Designing a nanobody against a GSKIP domain-containing protein

The target is a GSKIP domain-containing protein from Symbiodiniaceae: MLEPRPLAEDLYHYKEHYQDMFHELEIIRAVPGEPTAHFRLVSRLPSRRTVEVLLSESAFHVQKDSQEESTLRDAKFESFEQLLSSLDGAEVFGTRLCDLVSQRLREDAGDAKSEADDADL

The starting design is this nanobody: EVQLVESGGGLVQPGGSLRLSCAASGRTFSSTNFAWFRQAPGQEREFVAGISGSIGLPLYADSVRGRFTNSRDNSKNTLYLQMNSLRAEDTAVYYCAASRGPFILDLLLGSAEAYWGQGTLVTVSS

Predicted starting complex, target first:
């Protein structure tokens, strides 16, 4: 079967729709049909930690980490959630995900404009 | 190819408890996300609780936080929802849902392809 994972589409999707979960996601290389893609991710405050990640069908593979005593360099994760949870810590990541879900569900239930999108510093 | 069967619904008095089960069969992946939704008569389906397949993080709607506990038994491929301190407004048909998406948020917001169970009715009434 010649249906490779849509890695490029996945990266653009994360960049456009999940910005609340990070400070910045910069796509370094994402070519449709290629077996890998490459991006840089900057975590939110307080750490503002930067990692460079090689994405394949099997893993999010951390290539570089701005933290000198990195525990993530060379680590491999099966999902974007695992990467974010490891970067931010499970408690911080979990709280952010819960808050984002709650915010999005309230917006979906009503037509009122959201006021929660500027909470990060 | 995932089939979901909910069970455990019933009639219970306010303040009571029920435990719902969702048995999953077919092909599941380690990163498959699961969630509970509910739909009361005349209402739109709403998110209740979820659990990330990749990290096992339980998530809850504000209206049930502290009263409901979502859990997963991987050895039985079964998702549970323990519902305590039940209220009349919890009356609804409860649905189990699953998706193969890489991020549970897509399932919770309906943007991912999802598999649904048939539902189990919970009635909270005096």
């Amino acid at each position: 079967m010649l249906e490779p994972r849509p890695l490029a589409e996945d990266l653009y999707h994360y960049k456009e729709h999940y910005q609340d979960m990070f400070h910045e996601l910069e796509i370094i290389r994402a070519v449709p049909g290629e077996p890998t893609a490459h991006f840089r991710l900057v975590s939110r405050l307080p750490s503002r930690r930067t990692v460079e990640v090689l994405l394949s069908e099997s893993a999010f593979h951390v290539q570089k980490d701005s933290q000198e005593e990195s525990t993530l360099r060379d680590a491999k994760f099966e999902s974007f959630e695992q990467l974010l949870s490891s970067l931010d810590g499970a408690e911080v990541f979990g709280t952010r995900l819960c808050d984002l879900v709650s915010q999005r569900l309230r917006e979906d239930a009503g037509d009122a404009k959201s006021e929660a999108d500027d909470a990060d510093l | 190819e995932v089939q979901l069967v909910e069970s455990g619904g019933g009639l219970v008095q306010p303040g009571g408890s029920l435990r719902l089960s969702c048995a999953a069969s077919g092909r599941t992946f380690s990163s498959t996300n699961f969630a509970w939704f509910r739909q009361a008569p005349g209402q739109e389906r709403e998110f209740v609780a979820g659990i990330s397949g990749s990290i096992g993080l339980p998530l809850y709607a504000d209206s049930v936080r502290g009263r409901f506990t979502n859990s997963r038994d991987n050895s039985k491929n079964t998702l549970y929802l323990q519902m305590n301190s039940l209220r009349a407004e919890d009356t609804a048909v409860y649905y189990c849902a699953a998706s193969r998406g890489p991020f549970i948020l897509d399932l919770l917001l309906g943007s991912a392809e999802a598999y649904w169970g048939q539902g189990t009715l919970v009635t909270v009434s005096s």

Residues are numbered sequentially along each chain, without an antibody numbering scheme. All structures and outcomes here are computed, and none has been tested by experiment.

The binder sits against a largely helical surface. In CDR2, S52 and S54 hydrogen-bond to target E81, while I55, L57 and L59 cover target Q82, F93, L97 and C98. CDR3 lays F103, L105, L108 and L109 across target Y18, L100, V101, R104 and L105, helped by framework F47. Every mutation below is in the binder, and each variant is made from and compared with the incumbent, the best design so far.

Problem. Is S52->Y/I104->S likely to strengthen binding?

Solution. No, it probably weakens it. Binder S52 in CDR2 and the backbone of I104 in CDR3 both hydrogen-bond to target E81, and the variant has no reliable placement. Tyrosine may crowd the site and serine gives up nonpolar surface, but their effects cannot be separated.

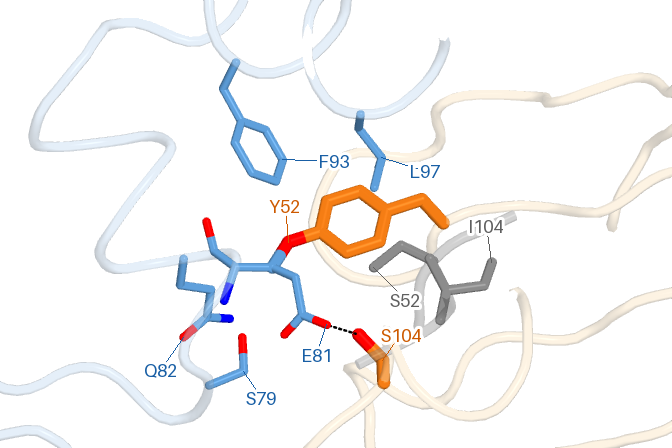
S52->Y/I104->S near target E81, Q82 and F93, with old side chains gray, new ones orange and target residues blue. In every panel, a dashed line is a polar contact in that particular model; the text goes by what most predictions agree on, which may be fewer bonds.

Problem. Does N33->Q/L105->N strengthen the binder's modelled hold on the target?

Solution. No, predicted binding gets weaker, and the docking becomes uncertain. Binder N33 in CDR1 has no lasting contact, but L105 in CDR3 rests against target Y18 and L100. A polar amide plausibly suits that greasy patch poorly, though N33->Q may contribute.

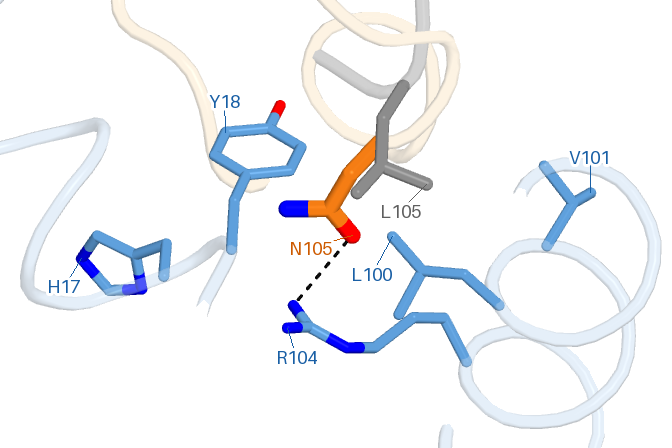
L105->N beside target Y18, L100 and V101.

Problem. What is the predicted binding consequence of D106->S?

Solution. Reduced binding. Binder D106 in CDR3 hydrogen-bonds to target H13, and with serine no dependable pose emerges. The shorter, uncharged side chain may fail to reach the histidine or to support the loop's shape.

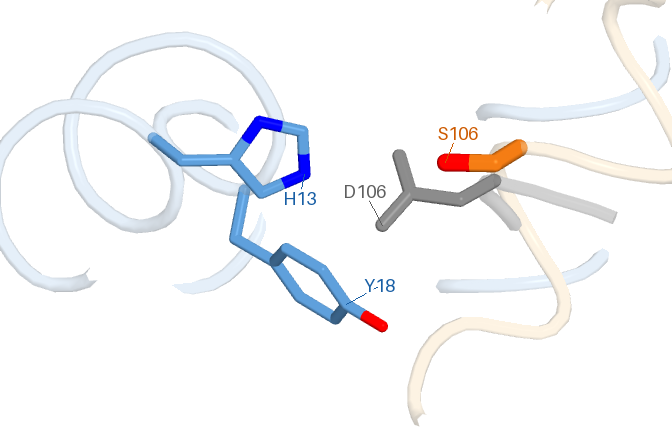
D106->S with target H13 and Y18.

Problem. Is I55->N likely to improve binding?

Solution. No, it probably weakens it. Binder I55 in CDR2 lies against target Q82 and F93, whereas the asparagine variant cannot be placed with confidence. Since the residues are similar in size, lost hydrophobic character is the likely cause.

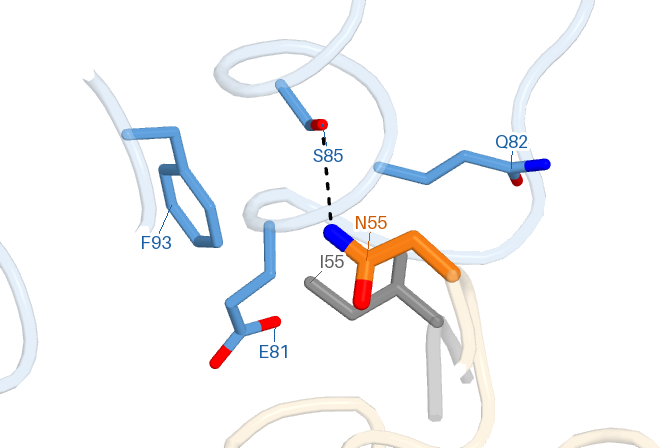
I55->N among target E81, Q82, S85 and F93.

Problem. Does L59->T/P102->L tighten the modelled grip?

Solution. No, predicted binding gets weaker, with no trustworthy pose. Binder L59 in CDR2 covers target L97 and C98, while P102 in CDR3 only grazes target S79 and E81. Threonine may cover less of the nonpolar patch, or replacing proline may alter the loop.

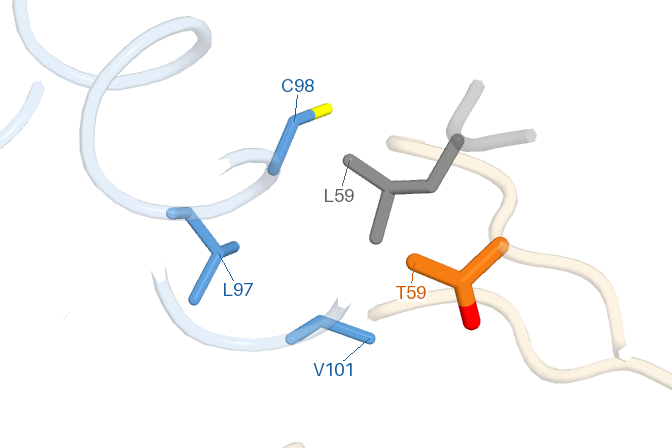
L59->T near target L97, C98 and V101.

Problem. What does F34->M/S52->L mean for predicted binding?

Solution. Enhanced binding, and this variant becomes the incumbent. Binder position 52 trades its hydrogen bond to target E81 for nonpolar contact with E81 and F93, while position 34 in CDR1 stays off the interface. Binder I104 gains contact with target Y18 but loses its backbone bond to E81. Binder S54 loses its backbone bond to target Q82, and I55 leaves F93. Leucine against an aromatic ring could explain the gain, but neither mutation is tested alone.

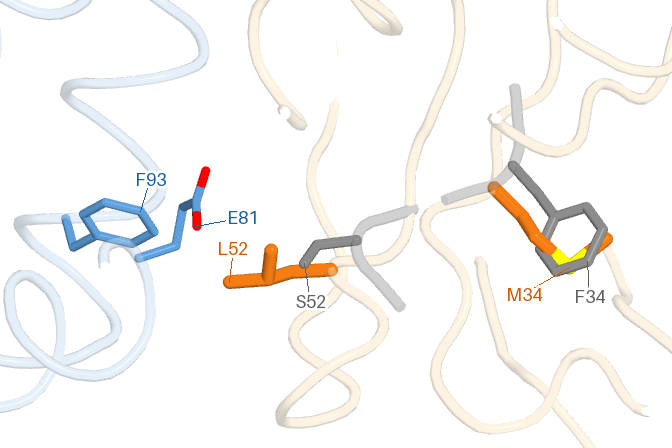
F34->M/S52->L, with target E81 and F93.

Problem. Is S54->N/L108->I likely to strengthen binding?

Solution. No, it is probably neutral, so the incumbent stays. In CDR2, N54 keeps serine's hydrogen bond to target S79, adds one to E78 and touches Q82. In CDR3, I108 keeps target V101 but exchanges L97 for L105. Binder I104 also loses target Y18, so gains and losses may cancel.

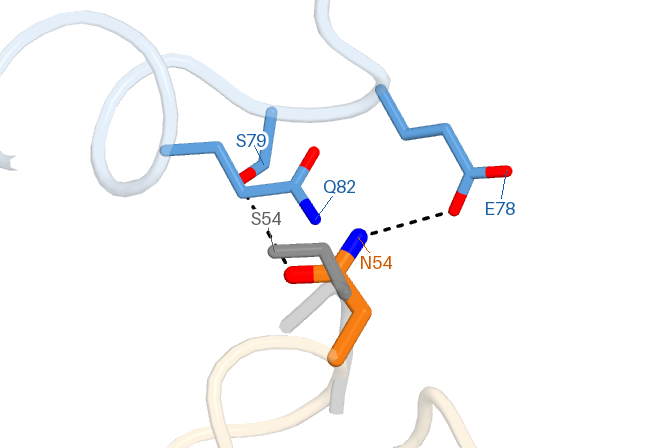
S54->N beside target E78, S79 and Q82.

Problem. Does F103->R/I104->Y strengthen the modelled hold?

Solution. No, predicted binding gets much weaker. Binder F103 in CDR3 lies against target D10, H13 and Y14; arginine instead forms a salt bridge with D10 and a backbone bond to Y14. Binder I104 touches target Y18, E81 and L97, whereas tyrosine finds no stable partner. The binder shifts, and the new polar contacts apparently cannot repay the lost packing.

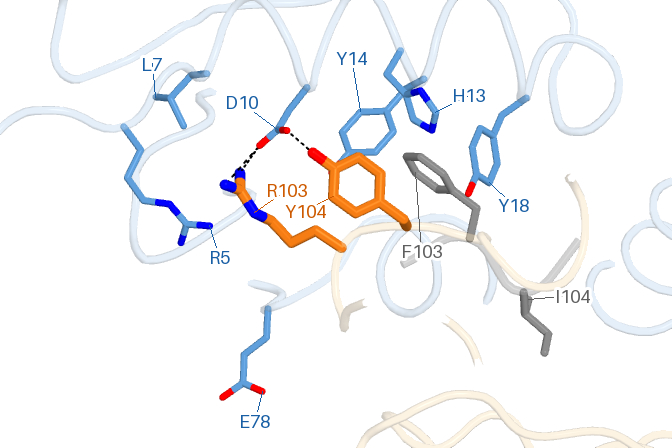
F103->R/I104->Y near target D10, H13, Y14 and Y18.

Problem. What is the predicted binding consequence of I104->V/L105->V?

Solution. Greatly reduced binding. Both CDR3 positions keep their backbone bonds to target Y18, but V104 loses target L97, and V105 loses L97 and L100. Binder D106 also lets go of target H13. Shortening both side chains probably leaves the hydrophobic patch underfilled.

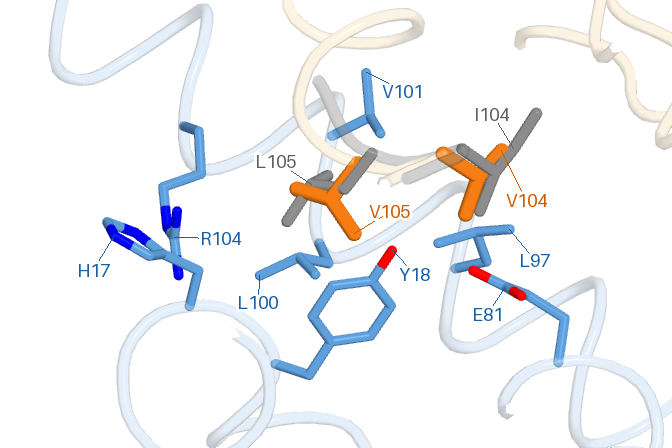
I104->V/L105->V with target Y18, E81, L97 and L100.

Problem. Is L52->R/L105->S likely to improve binding?

Solution. No, it probably weakens it greatly, and the model cannot settle on a placement. Binder L52 contacts target E81 and F93, while binder L105 contacts Y18, L97 and L100. Arginine could in principle pair with E81, but both mutations put polar groups on nonpolar surfaces, and either could be responsible.

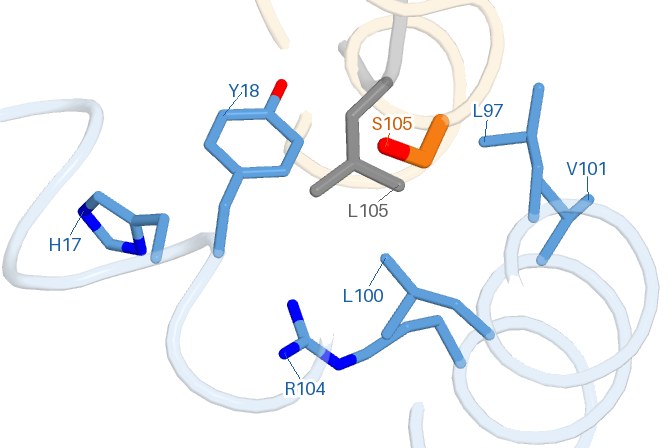
L105->S near target Y18, L97 and L100.

Problem. Does L52->R/L108->F tighten the modelled grip?

Solution. No, predicted binding gets much weaker, and the pose is again unreliable. Arginine replaces the leucine beside target F93, and phenylalanine may be too bulky where binder L108 meets target L97 and V101. Arginine is common to this variant and the previous one, which casts suspicion on it without isolating it.

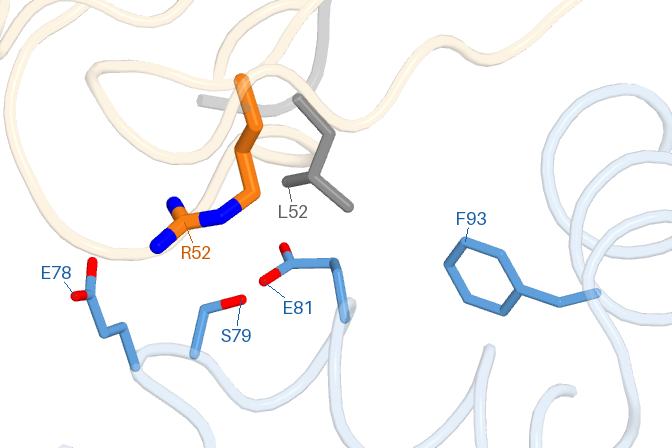
L52->R with target E78, S79, E81 and F93.

Problem. What does L52->F/L108->Q mean for predicted binding?

Solution. Greatly reduced binding, with no convincing docked arrangement. Phenylalanine keeps binder position 52 hydrophobic but may not fit between target E81 and F93. Glutamine brings a polar amide to target L97 and V101. Either mismatch could explain the result.

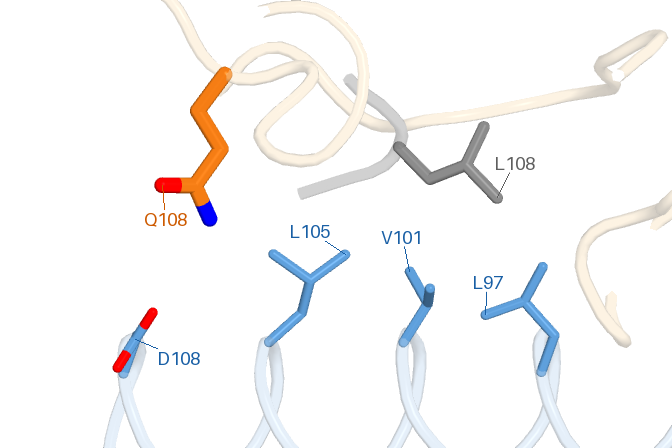
L108->Q, overlaid on the incumbent's pose, near target L97, V101 and L105.

Problem. Is I104->V likely to strengthen binding?

Solution. Yes, likely, and it joins the incumbent. Valine keeps the backbone bond to target Y18 and the contacts with Y18 and E81. It gives up target L97, and binder D106 loses its bond to H13, so the contacts do not explain the gain. The result does implicate L105->V in the earlier double-valine loss, and suggests that the H13 bond itself is dispensable here.

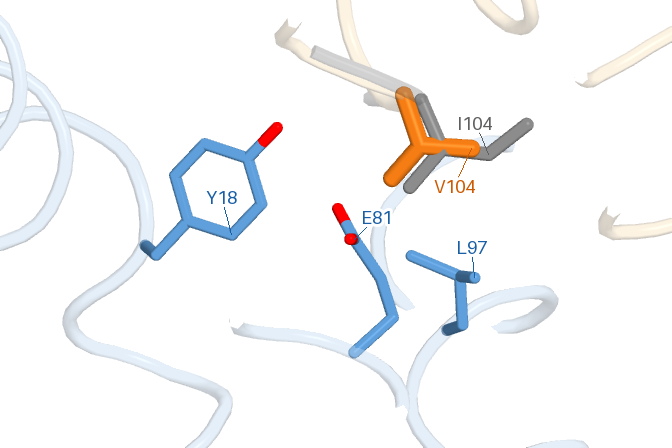
I104->V beside target Y18, E81 and L97.

Problem. Does E113->P strengthen the modelled hold?

Solution. No, predicted binding gets much weaker. Neither residue at this CDR3 position engages the target. Binder L52 gains target L97 and S54 loses its bond to target S79, which hardly explains so large a drop. Proline may restrict the backbone in a way that disturbs the loop.

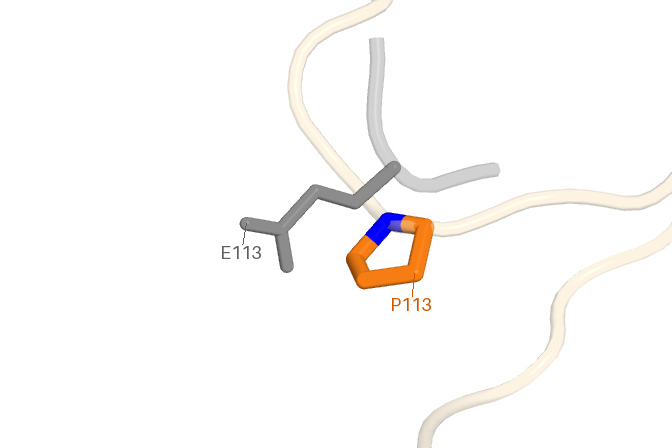
E113->P, with no target residue close enough to be drawn.

Problem. What is the predicted binding consequence of S99->K?

Solution. Greatly reduced binding. Binder position 99, at the base of CDR3, has no persistent target contact before or after, so the interface offers no explanation. A long, charged lysine might interfere with how the loop folds.

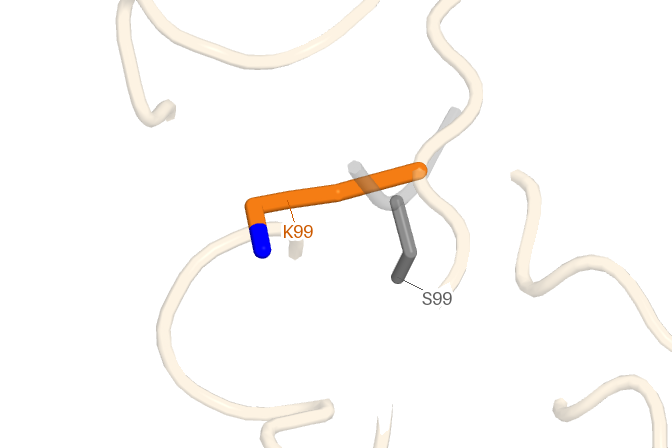
S99->K, with no target residue near enough to show.

Problem. Is P102->G/L107->F likely to improve binding?

Solution. Yes, likely, and both CDR3 mutations are kept. Binder P102 only brushes target Y14, G102 makes no regular contact, and position 107 makes none before or after. Elsewhere, binder S54 switches its hydrogen bond from target S79 to Q82, and L57 gains target A90. A more flexible or better-supported loop may reseat the binder, but neither mutation can be credited alone.

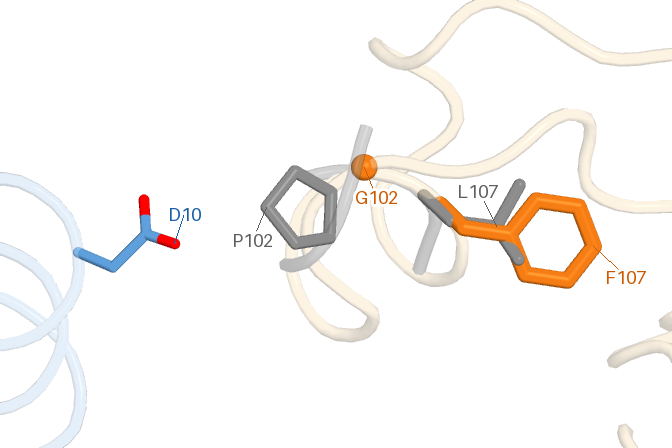
P102->G/L107->F, with target D10.

The best design carries F34->M/S52->L/P102->G/I104->V/L107->F. It has a confidently modelled interface and is predicted to bind far better than the start.

Its sequence is: EVQLVESGGGLVQPGGSLRLSCAASGRTFSSTNMAWFRQAPGQEREFVAGILGSIGLPLYADSVRGRFTNSRDNSKNTLYLQMNSLRAEDTAVYYCAASRGGFVLDFLLGSAEAYWGQGTLVTVSS

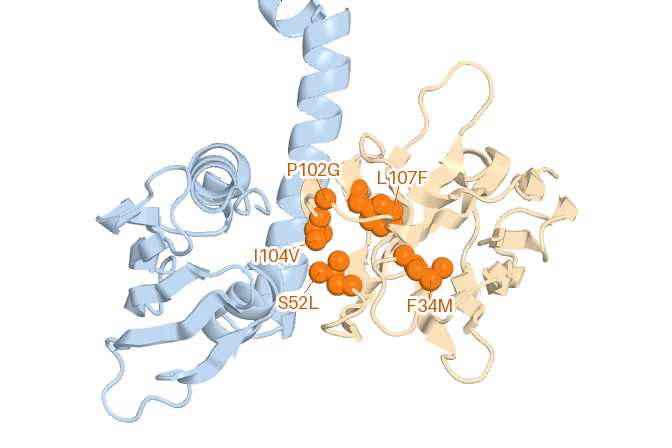
The final complex, with the target pale blue, the binder pale orange and side chains that differ from the start as orange spheres.

The predictions favor a binder that covers this target's helices with well-fitted hydrophobic side chains. In CDR2, that means leucine at 52 and 57 against target F93, isoleucine at 55 against E81, Q82 and S85, and leucine at 59 against G94 and C98. A small polar residue at 54 supplies hydrogen bonding at the edge.

In CDR3, they favor phenylalanine at 103 against target D10, H13 and Y14, a compact valine at 104, and leucine at 105, which spans target Y18, L100 and V101 while its backbone bonds to Y18. Aliphatic residues at 108 and 109 cover target L97, V101, R104 and L105. Framework F47 adds contact with target V101, and R65 forms a salt bridge with target D99, although binder D62 brings a like charge close by.

The predictions disfavor polar replacements in these hydrophobic seats, a shorter side chain at 105, and aromatic or charged bulk at 52, though much of that evidence comes from paired mutations. They also favor keeping binder S99, D106 and E113, which appear to matter even without lasting target contacts in the final design.